# Editing an antibody Fv against a thioredoxin family protein

The target is a thioredoxin family protein from Anaerofustis, or possibly one domain of it: MKEDLNIIILTTNWCPHCRKMERVLDNLGVKYKNYDIYKNSEITNKYPLLKLPTTYFLKGEEVVFLIKGTKEEKEVKSLIDKYFV

The starting Fv, numbered sequentially along each chain: VH: QVHLVQSGSELKKPGASVKVSCKASGYTDDIPVIKWVRQAPGQGLEWMGWIFTEYAKPAYAQGFTGRFVFSLDTSVDTAFLEISSLKTEDTGIYYCATELYDVPEEVNPVELKKAVWGRGTLVTVSS VL: QSVLTQPPSASGTPGQSVNISCSGSSSNIRFTEVYWYQQLPGTAPKLLIYRNNKRPSGVPDRFSGSKSDTSASLAISGLRSEDEADYYCATSESGSSSTLFGGGTKLTVL

Folding the sequences together gives this model.
Amino acid sequence: MKEDLNIIILTTNWCPHCRKMERVLDNLGVKYKNYDIYKNSEITNKYPLLKLPTTYFLKGEEVVFLIKGTKEEKEVKSLIDKYFV
Amino acid sequence: QVHLVQSGSELKKPGASVKVSCKASGYTDDIPVIKWVRQAPGQGLEWMGWIFTEYAKPAYAQGFTGRFVFSLDTSVDTAFLEISSLKTEDTGIYYCATELYDVPEEVNPVELKKAVWGRGTLVTVSS
Amino acid sequence: QSVLTQPPSASGTPGQSVNISCSGSSSNIRFTEVYWYQQLPGTAPKLLIYRNNKRPSGVPDRFSGSKSDTSASLAISGLRSEDEADYYCATSESGSSSTLFGGGTKLTVL
């Protein structure tokens, strides 16, 4: 996987689409950090909540792209390959 | 283009309830969050919390976890603030607000497209 | 518990620059993002600065924000009479759902 890639996902514990997107990331073998937006809402000041989930793909702290809601595993991999050279 | 239209002023007695509305109009994109802010007469701004629109799930700032209820009616694109058991210290202007972001299809950063505030609803609580 | 401290007033003359300070602590400004709002008399607040130093579309570049350690500053250059307003800083408290507003600064343009 790309060495510069940092991933955060904004979730809640009751969100089925959040679990689906987490499975997509798990299947791709990427590391990510989960933030529950009702427990750690301060993160949304830096990475806004746009939908549940919202997944940010970062170089360091800089947003490279994001995904609102869910996307299929192949599509997520394609986006990572496109933007993380 | 997007406007938040709030209901008119309210005059109430202590112990009563009030329901302030905040209707989104001119909208062409999803509004993810509606925020609520209070301003007592001659005072500064005070965050009350927000409601996430997709699931109508509120989060309340400390001090607003009791008599204050945020809700939605998505059939009319309207958010509500209800205050029960009104006290004279609840007198103030109540604002709703939101932020819309450009979703990057190519390159960061995620940029704020528009920040929108309602004009406010004055709630007066007196005997 | 934490507060954001702003001077209650500031003043300047047209064409000059002014800075409005916002003092916080390690439980907020150091580790969170700072926002600035303008409130013209009798109107709703307007967002001027988000995420410390970013301007929404339509906010002139003579408004700028900065942050250092536990303090933030709003700078207004090329001061104009229409800048006369109340200015509020805001941020989150670390590890909490709470947002804090500063007490506000009344800017007078002489």

All structures and binding outcomes here are computed predictions, not measurements.

## 1. What does VH N108T do in CDR-H3?

Predicted affinity is about the same, so the starting design remains the template. VH Asn108 grazes the target's strand residues Val63 and Val64, whereas threonine rests against Leu66. Its methyl group suits a nonpolar surface, but the new contact brings no clear benefit.

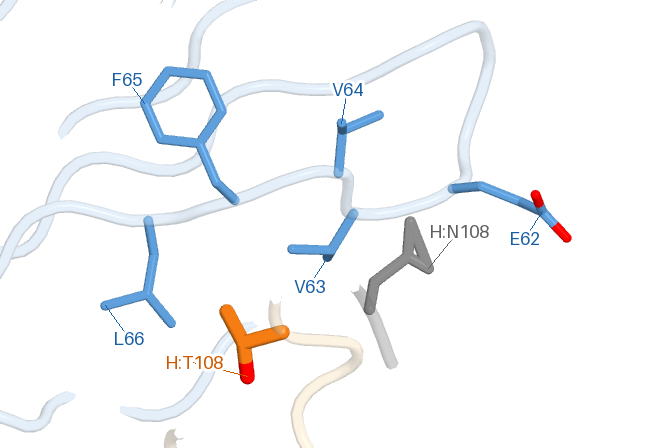
VH N108T near target Val63, Val64 and Leu66, with the old side chain gray, the new one orange and target residues blue. Dashes in these pictures mark polar contacts in a single prediction; the text counts only contacts that most of the models share.

## 2. How does VH E105L fare in the same loop?

The edit is predicted to leave binding essentially unchanged and is not kept. The backbone of VH Glu105 hydrogen-bonds to target Tyr83, while leucine makes no lasting contact. That bond appears dispensable.

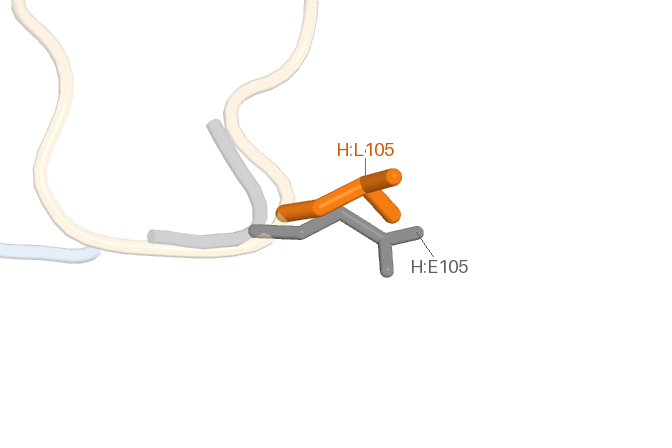
VH E105L, with no target residue close enough to be drawn.

## 3. What follows from VL S94T in CDR-L3?

This mutant is predicted to strengthen binding and becomes the template. VL Ser94 has no stable contact, and threonine only brushes target Glu42. Elsewhere, hydrogen bonds form from VL Arg51 to the backbone of target Asn45, and between the backbones of VL Ser96 and target Lys39. The branched side chain may help indirectly by settling the loop.

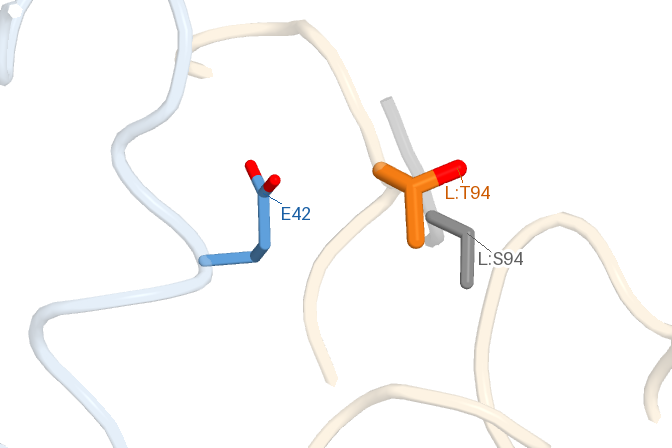
VL S94T beside target Glu42.

## 4. What is the effect of VH P32R in CDR-H1?

Predicted affinity hardly moves, and proline stays. Both side chains lie against target Leu50, and arginine also hydrogen-bonds to its backbone. However, VH Glu54 loses its hydrogen bond to the backbone of target Leu52, so gain and loss may cancel.

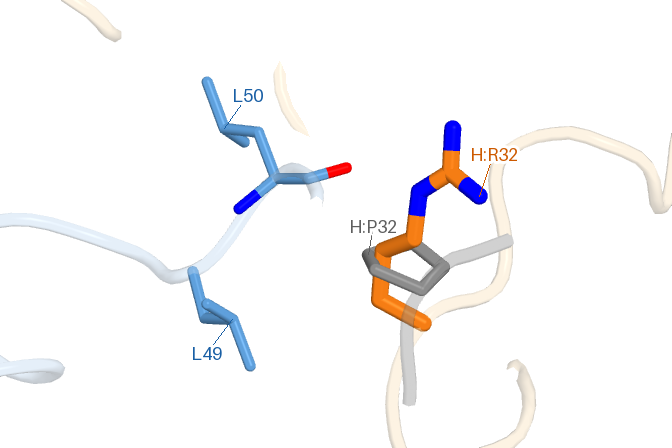
VH P32R beside target Leu49 and Leu50.

## 5. How does VL S96E play out in CDR-L3?

It is predicted to destabilize the complex and is dropped. VL Ser96 makes backbone-to-backbone hydrogen bonds with target Lys39 and Ser41. Glutamate loses these, although its backbone still bonds to Ser41. Placing a negative charge near target Glu42 may disturb the loop's fit.

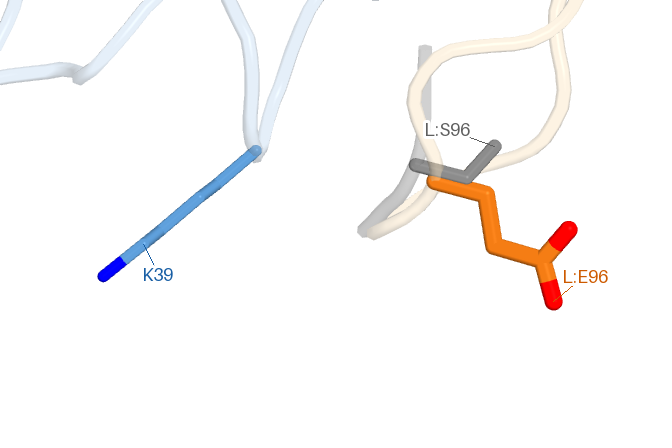
VL S96E near target Lys39.

## 6. What comes of VH V110I in CDR-H3?

Predicted binding is comparable, so the template stands. VH Val110 skims target Tyr56 and Leu66, while the longer isoleucine packs against both and against Val63. VL Arg51 also shifts its hydrogen bond from the backbone of target Asn45 to that of Lys46. Fuller coverage of these strands seems to add little.

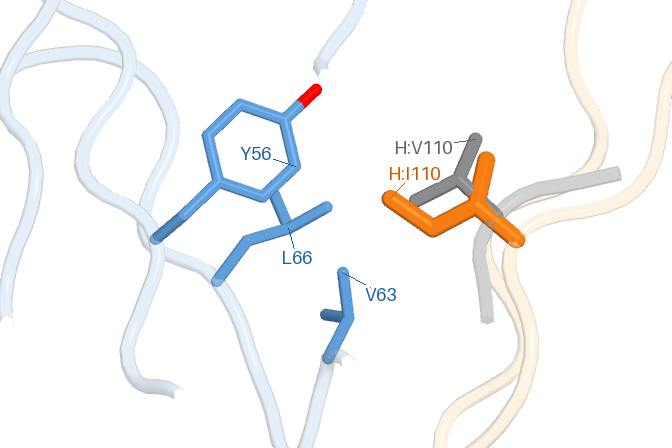
VH V110I among target Tyr56, Val63 and Leu66.

## 7. Does VH Y55V matter in CDR-H2?

The predicted stability of the complex barely changes, and tyrosine is retained. VH Tyr55 touches target Trp14 and Leu52, whereas valine reaches only Trp14. VL Arg51 also loses its bond to the backbone of target Asn45. A smaller nonpolar side chain appears sufficient here.

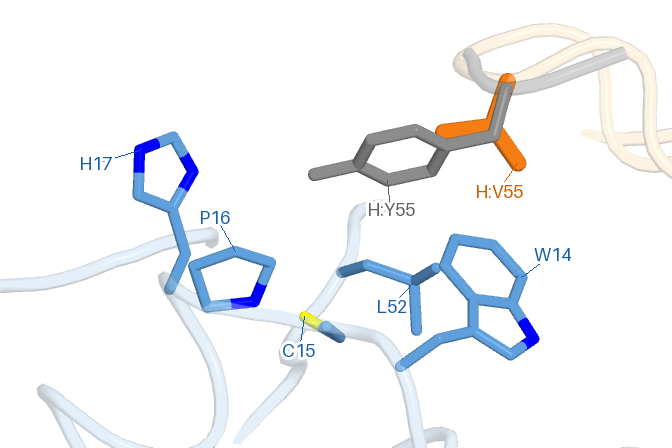
VH Y55V near target Trp14, His17 and Leu52.

## 8. How does the complex respond to VL S92Y in CDR-L3?

Predicted affinity is lower, and the edit is discarded. VL Ser92 sits against target Glu42 and hydrogen-bonds to Asn45. Tyrosine spreads over Ser41, Glu42 and Asn45 without that bond. The ring is probably too bulky for this spot against the target's polar helix.

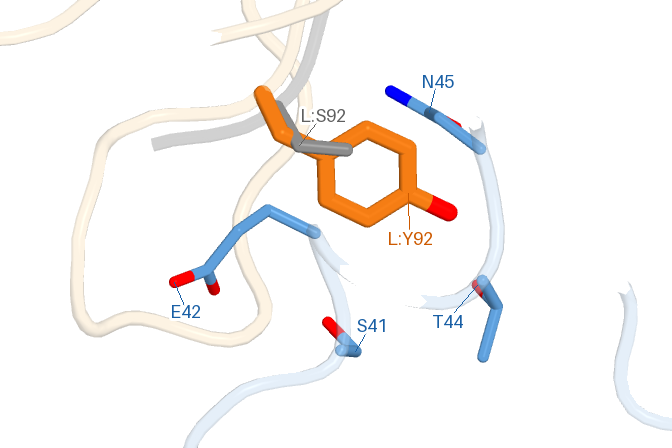
VL S92Y facing target Ser41, Glu42, Thr44 and Asn45.

## 9. What happens with VL E33Y in CDR-L1?

The edit is predicted to stabilize the complex, and this mutant takes over as the template. Like glutamate, VL Tyr33 lies against target Asn45 and Lys46, but its backbone also hydrogen-bonds to Asn45. The backbone of VL Phe31 gains a bond to target Lys46, VL Arg51 bonds to that lysine's backbone, and VH Trp50 meets target Leu49.

In exchange, VL Thr32 and Tyr35 stop packing against target Glu42 and Asn45, respectively, and VH Glu54 loses its bond to the backbone of target Leu52. The ring may offer the helix a broader surface, seating the neighboring residues for hydrogen bonding.

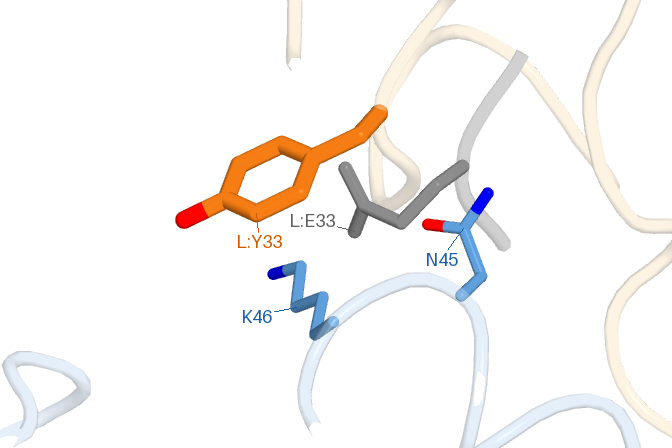
VL E33Y against target Asn45 and Lys46.

## 10. Where does VH P109V in CDR-H3 lead?

This edit is predicted to weaken binding, so proline remains. VH Pro109 only grazes target Val63, and valine has no persistent contact. VH Trp50 also comes away from target Leu49. Since proline touches so little, its value may lie in holding the loop's shape.

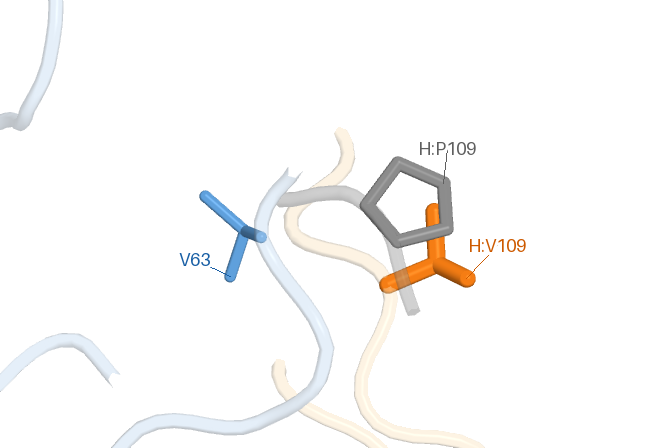
VH P109V near target Val63.

## 11. What does VL S92K bring to CDR-L3?

The predicted complex is less stable, and the template is unchanged. VL Ser92 now packs against target Glu42 and Asn45. Lysine instead lies on Ser41 and Glu42 and hydrogen-bonds to Thr44, with no salt bridge to Glu42.

The other chain shifts too. VH Trp50 leaves target Tyr38 and Leu49, while VH Phe52 leaves Lys51 for Trp14, Ile37 and Tyr38. Together with the tyrosine mutant, this suggests that large side chains at VL 92 disturb the fit.

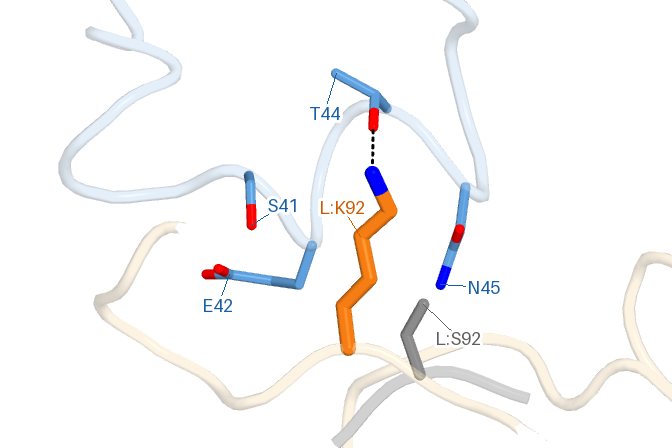
VL S92K facing target Ser41, Glu42, Thr44 and Asn45.

## 12. What about VL S96Y in CDR-L3?

No clear change in affinity is predicted, and serine stays. In the current template, VL Ser96 lightly touches target Ser41 and Glu42, and tyrosine brushes only Glu42. VL Ser97 gains a hydrogen bond to the backbone of target Ser41, while VH Trp50 loses contact with target Leu49. Bulk seems tolerated here, which points to charge as glutamate's problem, although that edit was made on an earlier template.

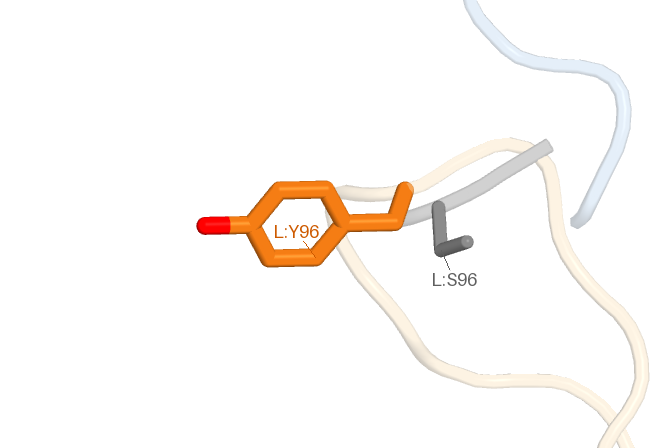
VL S96Y, with no target residue near enough to be shown.

## 13. Does VH V103I make a difference in CDR-H3?

Binding is predicted to stay level, so the edit is not carried forward. VH Val103 rests on target Leu66, and isoleucine extends to Leu50 as well. Both suit these leucines, and the extra reach offers no evident advantage.

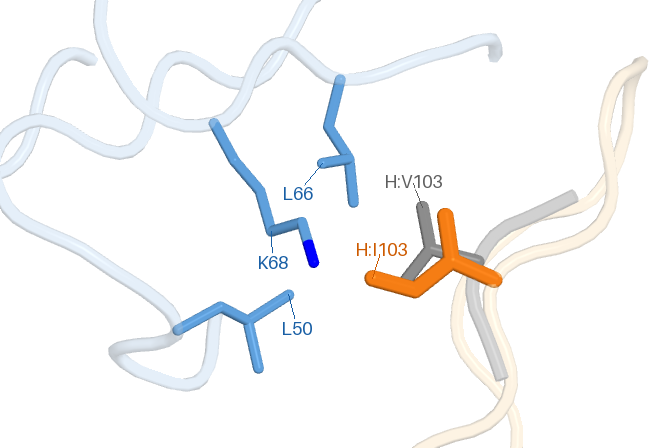
VH V103I near target Leu50, Leu66 and Lys68.

## 14. What is the result of VH F52D in CDR-H2?

Predicted affinity is far lower, and the mutant is set aside. VH Phe52 lies against the target's loop residues Leu49, Lys51 and Leu52. With aspartate, the model cannot place the Fv reliably, so its contacts are unknown. A short, charged side chain is probably a poor partner for this largely nonpolar patch, despite the nearby lysine.

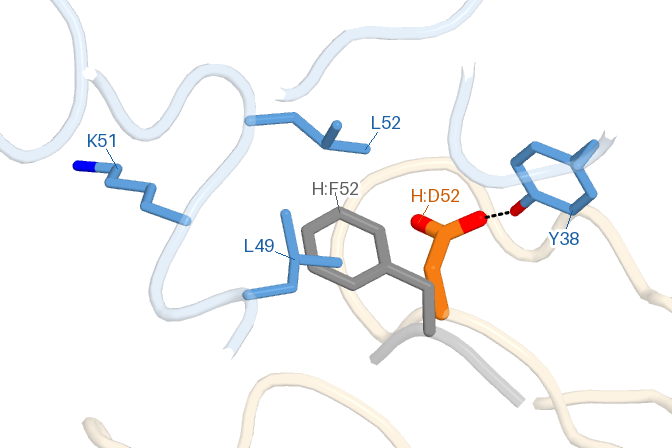
VH F52D with target Tyr38, Leu49, Lys51 and Leu52.

## 15. How does VH F52Y compare with the template?

It is predicted to strengthen binding greatly and becomes the template. VH Tyr52 keeps phenylalanine's packing against target Leu49, Lys51 and Leu52 and adds a hydrogen bond to the Leu52 backbone. Nearby, VH Glu54 goes from simple contact with target Lys51 to a salt bridge. The likely explanation is that the ring preserves the nonpolar fit while its hydroxyl anchors it to the loop.

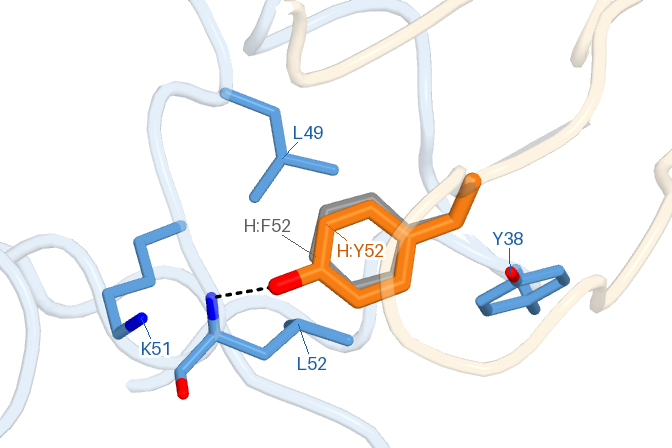
VH F52Y with target Tyr38, Leu49, Lys51 and Leu52.

## Which design comes out ahead?

The best design carries VH F52Y and VL E33Y+S94T. Its interface is modelled with confidence, and its predicted affinity is far higher than that of the starting Fv.

Its sequence is: VH: QVHLVQSGSELKKPGASVKVSCKASGYTDDIPVIKWVRQAPGQGLEWMGWIYTEYAKPAYAQGFTGRFVFSLDTSVDTAFLEISSLKTEDTGIYYCATELYDVPEEVNPVELKKAVWGRGTLVTVSS VL: QSVLTQPPSASGTPGQSVNISCSGSSSNIRFTYVYWYQQLPGTAPKLLIYRNNKRPSGVPDRFSGSKSDTSASLAISGLRSEDEADYYCATSETGSSSTLFGGGTKLTVL

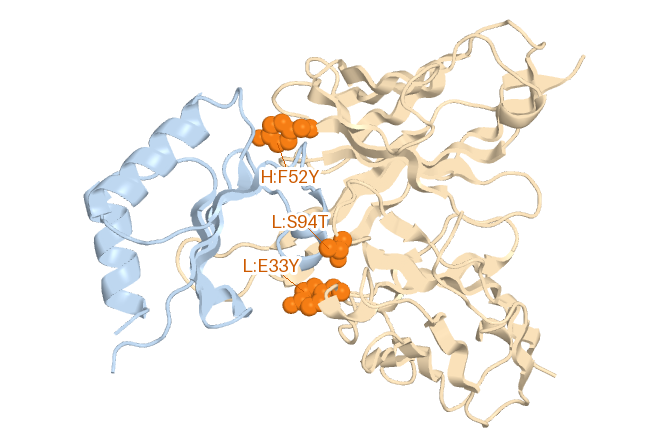
The whole final complex, with the target pale blue, the binder pale orange and side chains that differ from the start as orange spheres.

## What does this target want from a binder?

At the target's Leu49–Leu52 loop, the predictions favor an aromatic ring that can also hydrogen-bond to the backbone, as VH Tyr52 does. VH Glu54 supplies an acidic partner for target Lys51, while VH Trp50 covers target Ile37 and Tyr38.

Along the target's Ser41–Lys46 helix, they favor tyrosine at VL 33, a small serine at VL 92 and threonine at VL 94, amid hydrogen bonds that largely involve backbone atoms. In CDR-H3, they favor keeping VH Pro109, while valine suffices at VH 103 and 110. VH Glu106 forms a salt bridge with target Lys82 in the final model, but no edit tests its importance.

The predictions argue against aspartate at VH 52, large side chains at VL 92, glutamate at VL 96 and valine at VH 109. Extra nonpolar contact around target Leu66 brings no clear predicted gain.